Our target is NusG, a bacterial protein that regulates transcription termination and antitermination. The site we are looking at brings together strands, loops and a stretch of helix, with aromatic and aliphatic side chains lying among charged ones.

Here is the target: MARKWYAVRTYSGHENRVKKFIENEIAEGKLKDKIFNVLVPTEKVTVVKEGRKRSRVKAFFPGYILIEAEMDDEVKNFIRSVPSVVSFVGPKGNPVPLREDEVERFVGKGEEVGEVERVDVPFRVGDSVKVIDGPFADFSGIVQEVNSGKMKLKVMINIFGRKTPVELDFAQVEIEK

And here is our starting minibinder, 78 residues long: QPPRIRLEGLTSEDFEEFNRRAAEDLLREAREARSPVSEEEIRRRTAEFIASRGGEVSAGLFEMLAIYLRDYVAARNQ

Predicted starting complex, target first:
Amino acid sequence: MARKWYAVRTYSGHENRVKKFIENEIAEGKLKDKIFNVLVPTEKVTVVKEGRKRSRVKAFFPGYILIEAEMDDEVKNFIRSVPSVVSFVGPKGNPVPLREDEVERFVGKGEEVGEVERVDVPFRVGDSVKVIDGPFADFSGIVQEVNSGKMKLKVMINIFGRKTPVELDFAQVEIEK
Amino acid sequence: QPPRIRLEGLTSEDFEEFNRRAAEDLLREAREARSPVSEEEIRRRTAEFIASRGGEVSAGLFEMLAIYLRDYVAARNQ
């Protein structure tokens, strides 16, 4: 059988433990010539905060992993037995392959594969923010303007009852809930 | 050869937004028609999403996307 990519439903939040379980079984020799890769597709979101890039990684498809396998009954039975696996994606839980080009961006040229990077713009006009850096640190204010191109915002800060407009970098503020 | 859709350029937020809006639309339409959301309508919206991105997909990817929308509909039908 040709090896192909298949999607597997897992419990949401359990993707990495399913991946690790499968990889450990393969490392112990189980199905090592039939299961070739296990991938949790992720997205890396970069936010500029305090003048630094800060990143978080989240699952792109929560509740799913991808496996590269030569599919047969032995592989199906093994995958279905893995803790936290719900089913294969497909009619009645029978695996239906993905095309390689559909997963290509997650099947990398090495290491930190499956990860897509983007920059998040977390502020909108009217948001309540707290200043965390600069001369107005610890004051709270309301966003009046957002300039996403320059990564700056104008915040109306309330200082002992006096409203003062201040221009701040995205990195100098955080959303106040 | 016909163009193929890739997930390139799709963010998780774009995907979530599609599912949220499509589920809301499907539920509104089902209420107006006085019937439950059908599997056919879920699959039609999934196909429209794929078409809006300029391509076609394998059966496996289509099923995965349809399952996501179905789950969003189920979660909002409370």
């Amino acid at each position: 059988m040709a090896r192909k990519w298949y999607a597997v439903r897992t419990y949401s939040g359990h993707e990495n433990r399913v991946k690790k379980f499968i990889e450990n079984e393969i490392a112990e020799g189980k199905l090592k010539d039939k299961i070739f890769n296990v991938l949790v597709p992720t997205e890396k979101v970069t936010v500029v905060k305090e003048g630094r890039k800060r990143s978080r990684v989240k699952a792109f498809f929560p509740g799913y992993i991808l496996i590269e396998a030569e599919m047969d009954d032995e592989v199906k039975n093994f995958i279905r037995s893995v803790p936290s696996v719900v089913s294969f994606v497909g009619p009645k839980g029978n695996p239906v392959p993905l095309r390689e080009d559909e997963v290509e961006r997650f099947v990398g040229k090495g290491e930190e594969v499956g990860e897509v990077e983007r920059v998040d713009v977390p502020f909108r006009v009217g948001d309540s923010v707290k200043v965390i850096d600069g001369p107005f640190a610890d004051f709270s204010g309301i966003v009046q303007e957002v300039n996403s191109g320059k990564m700056k915002l104008k915040v109306m800060i309330n200082i002992f009852g006096r409203k003062t407009p201040v221009e701040l970098d995205f990195a100098q503020v955080e959303i106040e809930k | 050869q016909p163009p193929r859709i890739r997930l390139e350029g799709l963010t998780s937020e774009d995907f979530e937004e599609f599912n949220r809006r499509a589920a809301e639309d499907l539920l509104r339409e089902a209420r107006e028609a006085r019937s439950p959301v059908s599997e056919e309508e879920i699959r039609r919206r999934t196909a429209e999403f794929i078409a809006s991105r300029g391509g076609e997909v394998s059966a496996g990817l289509f099923e995965m996307l349809a399952i996501y929308l179905r789950d969003y509909v189920a979660a909002r039908n409370q």

At the outset, the binder's first helix sits against target E43, K58 and F61, while its third helix runs from target P97 and E102 across to Y64 and R9. All structures and outcomes here come from comparing computer predictions, and none is measured. We judge each design against the best so far, which we call the reference, and every mutation is in the binder.

## Design 1: position 71

We begin with D to W at position 71, and the design ranks far worse. In the reference, this third-helix aspartate forms a salt bridge with target R9. Tryptophan removes the charge and adds bulk, either of which could matter, but the prediction leaves the binder's placement too uncertain to tell.

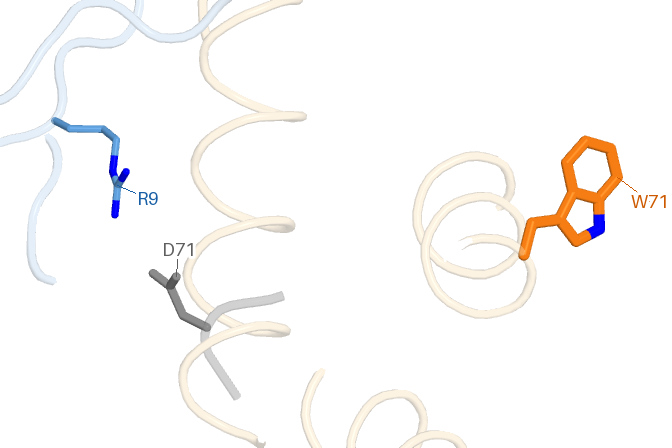
D to W at position 71, overlaid on the earlier pose, with the old side chain in gray, the new one in orange and target R9 in blue. The close-ups each come from a single predicted structure, whose polar contacts are dashed; the description keeps to bonds found in a majority of the models.

## Design 2: position 67

I to S at position 67 is predicted to strengthen binding. The isoleucine, also on the third helix, rests against target R9, whereas serine hydrogen-bonds to target Y64. A small hydroxyl plausibly suits these polar neighbors better.

The binder also moves, so the gain may not be purely local. Its E63 now meets target G90, its D71 pairs with target R124, and its Y72 reaches target V125. Binder T11 leaves target R118, and binder E13 loses both a salt bridge to target K58 and a like-charge approach to target E43. This becomes our reference.

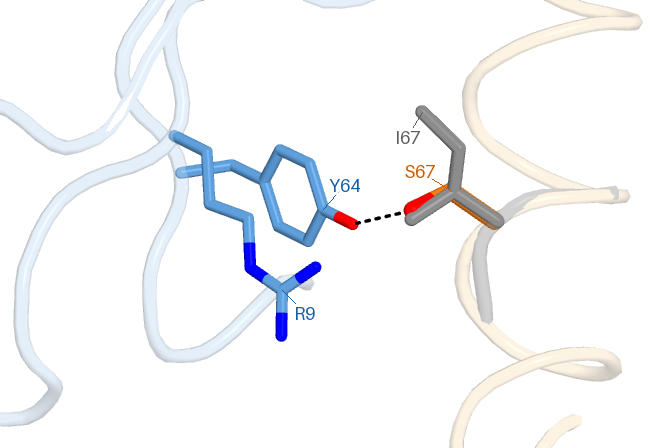
I to S at position 67 near target R9 and Y64, with the old binder overlaid on the new pose.

## Design 3: position 60

G to M at position 60 is computed to be highly unfavorable. This third-helix glycine makes a backbone-to-backbone hydrogen bond with target P97. With methionine, no reliable arrangement of the complex emerges, perhaps because the chains come too close here to admit a long side chain.

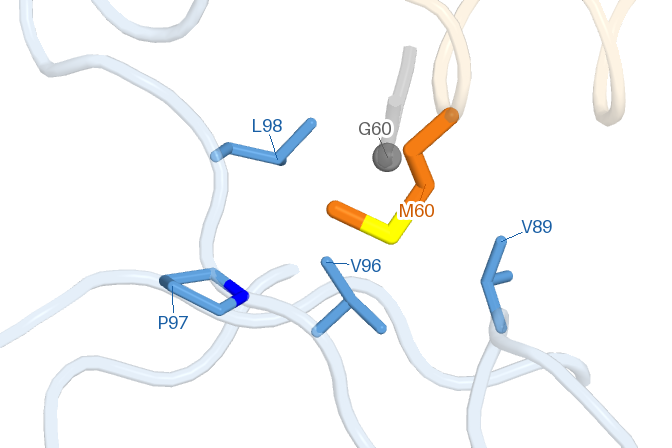
G to M at position 60 beside target V89, V96, P97 and L98.

## Design 4: position 60

G to V at position 60 ranks far below the reference. Again, a pose with the backbone bond to target P97 gives way to an uncertain one. Valine is shorter than methionine but branches right next to the backbone, so crowding remains a reasonable explanation.

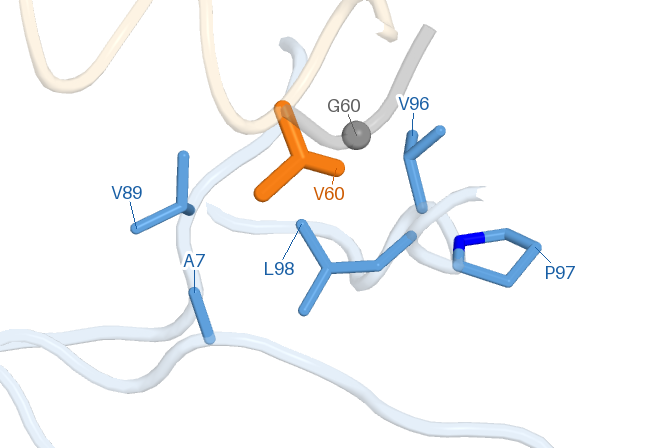
G to V at position 60 with target A7, V89, V96, P97 and L98.

## Design 5: position 63

Next comes E to P at position 63, which is predicted to weaken binding greatly. The glutamate lies against target G90, while the proline variant cannot be placed with confidence. Proline lacks the backbone hydrogen-bond donor that helices use, so it may distort the third helix.

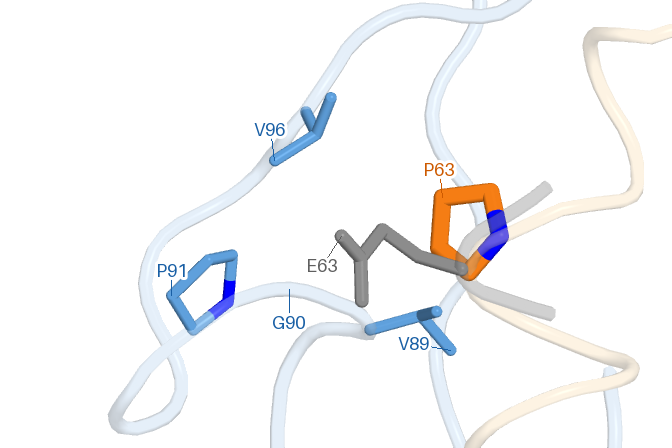
E to P at position 63, overlaid on the earlier pose near target V89, G90, P91 and V96.

## Design 6: position 6

With R to P at position 6, the design ranks better. The arginine sits in a loop, close to the like charge of target R105. Proline instead nestles against target E102 and hydrogen-bonds through its backbone to target R105, as binder L10 now does too. Relief of charge repulsion is a likely contributor, and we carry P6 forward alongside S67.

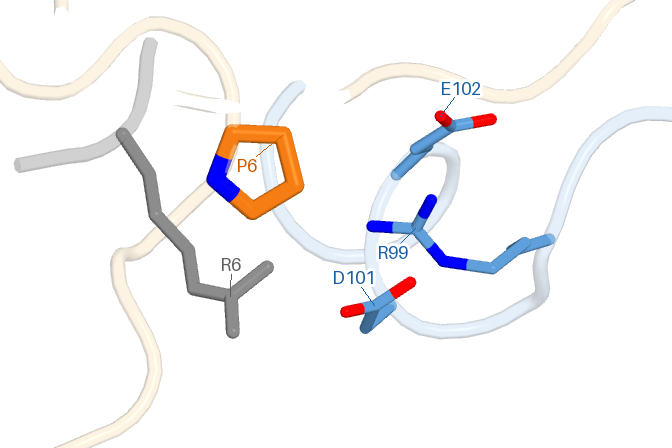
R to P at position 6 near target R99, D101 and E102, with the old binder overlaid on the new pose.

## Design 7: position 12

S to R at position 12 leaves predicted binding about the same. This first-helix serine hydrogen-bonds to target E43 and K58. In a shifted pose, arginine keeps the backbone bond to target E43, lies along that residue and target F60, and bonds to the backbone of target A59. It also brings positive charge near target K58, so gains and losses may cancel. We keep serine.

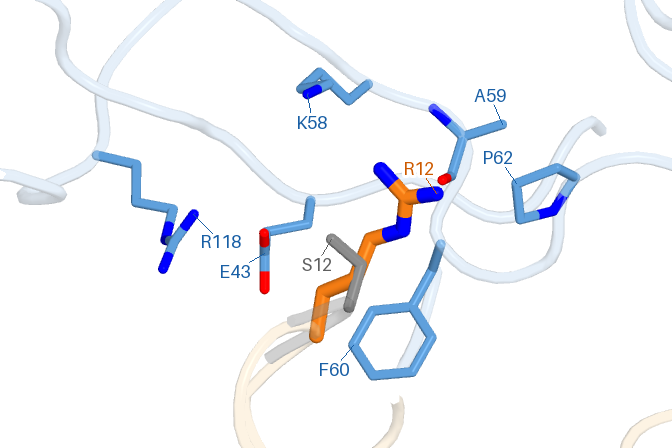
S to R at position 12 among target E43, K58, A59 and F60.

## Design 8: position 64

M to A at position 64 is computed to be roughly neutral. From the third helix, methionine reaches target A7, F61, Y64 and V89, a patch that alanine only grazes. Small changes appear elsewhere, but the contacts do not explain why so much packing can go without a penalty. Methionine stays.

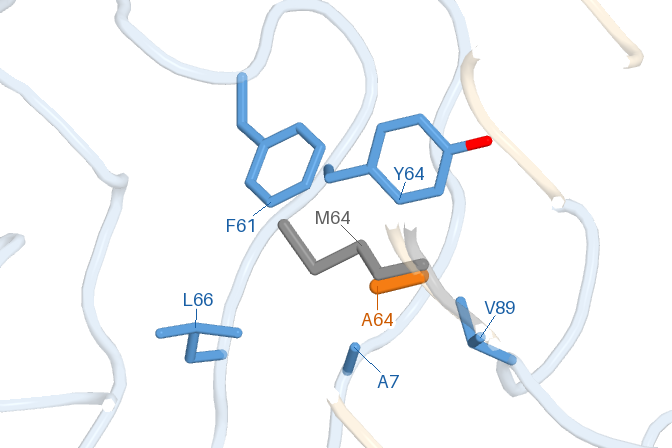
M to A at position 64 facing target A7, F61, Y64, L66 and V89.

## Design 9: position 6

P to L at position 6 ranks about level with the reference. Leucine has no lasting contact with the target, giving up proline's interactions with target E102 and R105. That suggests the earlier gain owes more to removing arginine than to anything special about proline. The reference keeps P6.

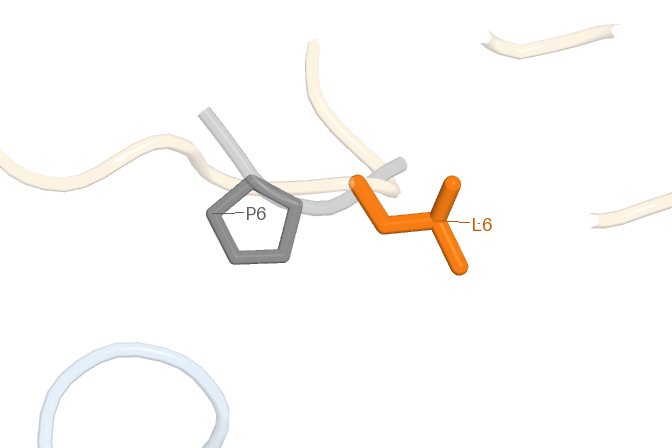
P to L at position 6, with the old binder overlaid on the new pose and no target residue near enough to draw.

## Design 10: position 60

With G to S at position 60, the design is predicted to bind more weakly. Serine hydrogen-bonds to the backbone of target V96, but glycine's bond to target P97 is gone. Nearby, binder S58, L61 and E63 lose their packing against target L98, F106 and G90, respectively. Even a small side chain seems to disturb the fit.

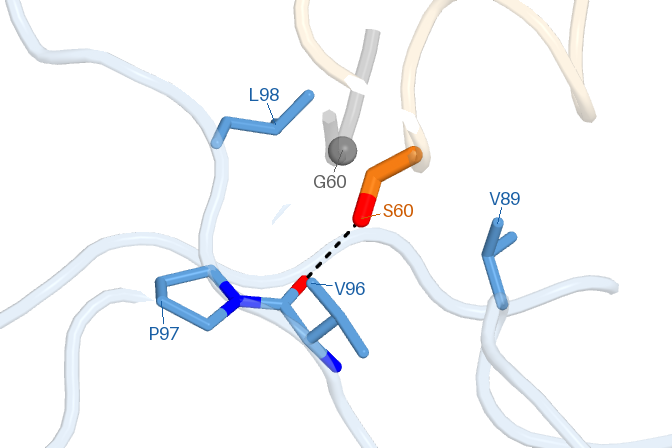
G to S at position 60 beside target V89, V96, P97 and L98.

## Design 11: position 21

R to D at position 21 makes little difference to the ranking. Neither residue at this first-helix position engages the target consistently, which is probably why the charge can be reversed. The reference stands.

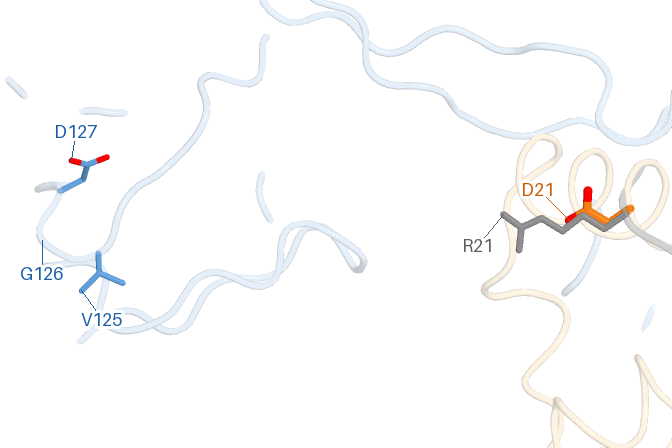
R to D at position 21 with target V125, G126 and D127.

## Design 12: position 58

S to D at position 58 is computed to be strongly unfavorable. In the loop before the third helix, serine touches target L98 and hydrogen-bonds to target E102 and the backbone of target P97. Aspartate trades all this for contact with target R99, and binder G60 loses its bond to target P97 as well. A carboxylate cannot donate hydrogen bonds as a hydroxyl does, and target E102 probably repels it.

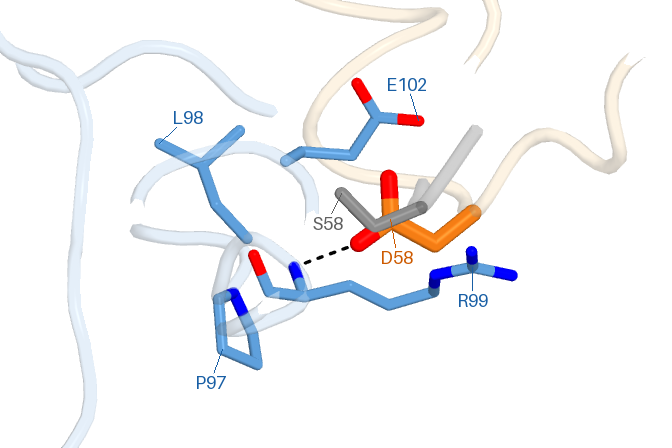
S to D at position 58 near target P97, L98, R99 and E102.

## Design 13: position 21

For R to M at position 21, predicted binding is essentially unchanged. The binder settles differently, but methionine, like arginine, finds no steady partner on the target. A hydrophobic side chain appears to offer nothing here, and arginine remains.

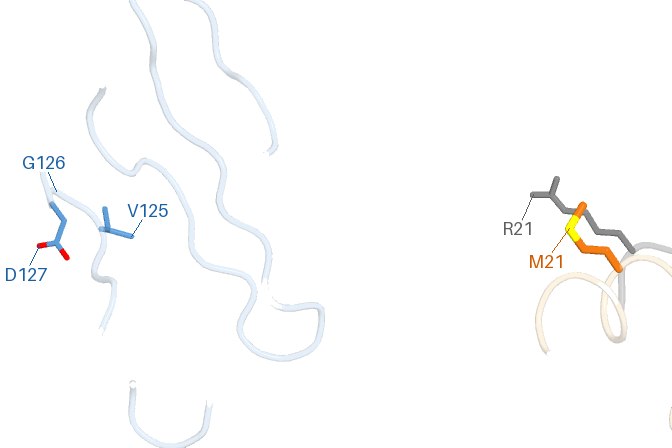
R to M at position 21 with target V125, G126 and D127.

## Design 14: position 15

F to L at position 15 gives a design that is predicted to bind much more tightly. Both side chains reach from the first helix to target F61, but the pose changes. Binder S12 gains contact with target F60, binder E16 forms a salt bridge with target K58, and binder M64 reaches target L66. Hydrogen bonds from binder L10 to target R105 and from binder Y68 to target P62 are lost.

The smaller leucine may preserve the hydrophobic contact while letting the helices seat better. L15 joins P6 and S67 in the new reference.

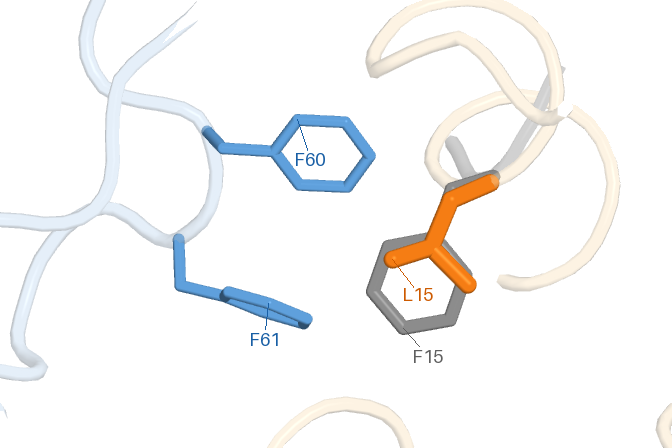
F to L at position 15 against target F60 and F61.

## Design 15: position 61

L to H at position 61 ranks far worse. This third-helix leucine fits among target L98, E102 and F106. Histidine loses target L98, and binder L7 loses its backbone bond to target R105. A flat, polar ring is presumably a poor match for this largely hydrophobic spot.

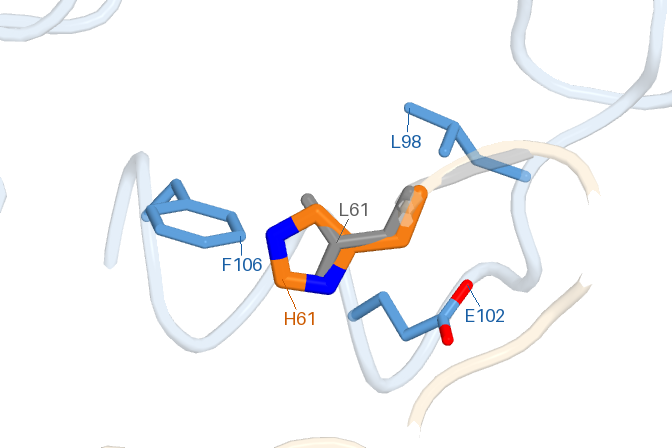
L to H at position 61 near target L98, E102 and F106, with the old binder overlaid on the new pose.

## Design 16: position 59

A to L at position 59 has no clear effect on predicted binding. Early in the third helix, alanine just brushes target V96 and P97, while leucine makes fuller contact with target V96. The extra packing apparently adds little, so we retain alanine.

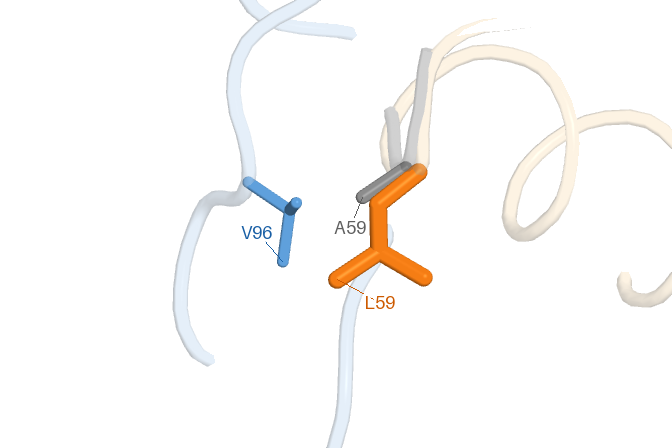
A to L at position 59 next to target V96.

## Design 17: position 60

G to S at position 60, now with binder L15 present, is predicted to weaken binding sharply. Serine again exchanges the bond to target P97 for one to the backbone of target V96, and it presses against target V96 and L98. The binder shifts and gains contacts elsewhere, but its E63, M64 and S67 lose interactions with target G90, L66 and Y64, respectively. This again points to a lack of room.

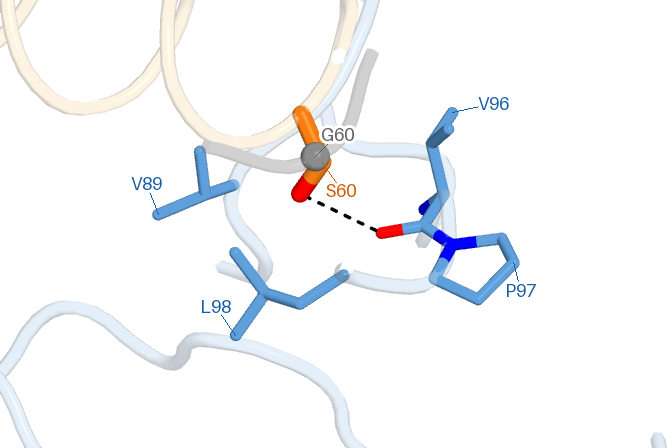
G to S at position 60 among target V89, V96, P97 and L98.

## Design 18: position 63

E to A at position 63 ranks about the same as the reference. Glutamate lies against target G90 and P91, whereas alanine only skims target V89. The side chain therefore seems dispensable, which supports the idea that proline's penalty here comes from the backbone. We keep glutamate.

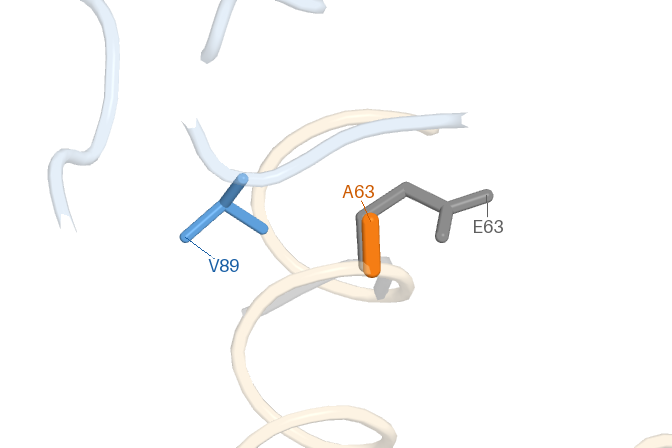
E to A at position 63 near target V89, with the old binder overlaid on the new pose.

## What this target wants

The best overall is design 14, which combines R to P at position 6, F to L at position 15 and I to S at position 67. It ranks far better than the start, and its interface is predicted with confidence.

Here is its sequence: QPPRIPLEGLTSEDLEEFNRRAAEDLLREAREARSPVSEEEIRRRTAEFIASRGGEVSAGLFEMLASYLRDYVAARNQ

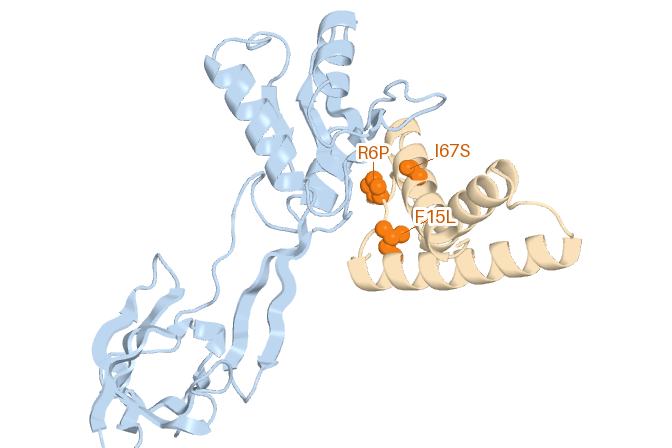
The whole final complex, with the target in pale blue, the binder in pale orange and the side chains that differ from the start as orange spheres.

The predictions favor a close fit along the binder's third helix and the loop before it. That means serine at 58 to hydrogen-bond with target E102, glycine at 60 to approach the backbone of target P97, and leucine at 61 against target L98 and F106. Farther along, they favor a small hydroxyl at 67 for target Y64 and aspartate at 71 for target R9. Elsewhere, leucine outranks phenylalanine at 15, facing target F61, and an uncharged residue suits position 6, near target R105.

Binder positions 12, 21, 59 and 64 tolerate the mutations tried, and 63 accepts alanine, so more contact does not always bring a better rank. The predictions steer us away from any side chain at 60, a negative charge at 58, a polar ring at 61, proline at 63 and a bulky aromatic in place of the acid at 71.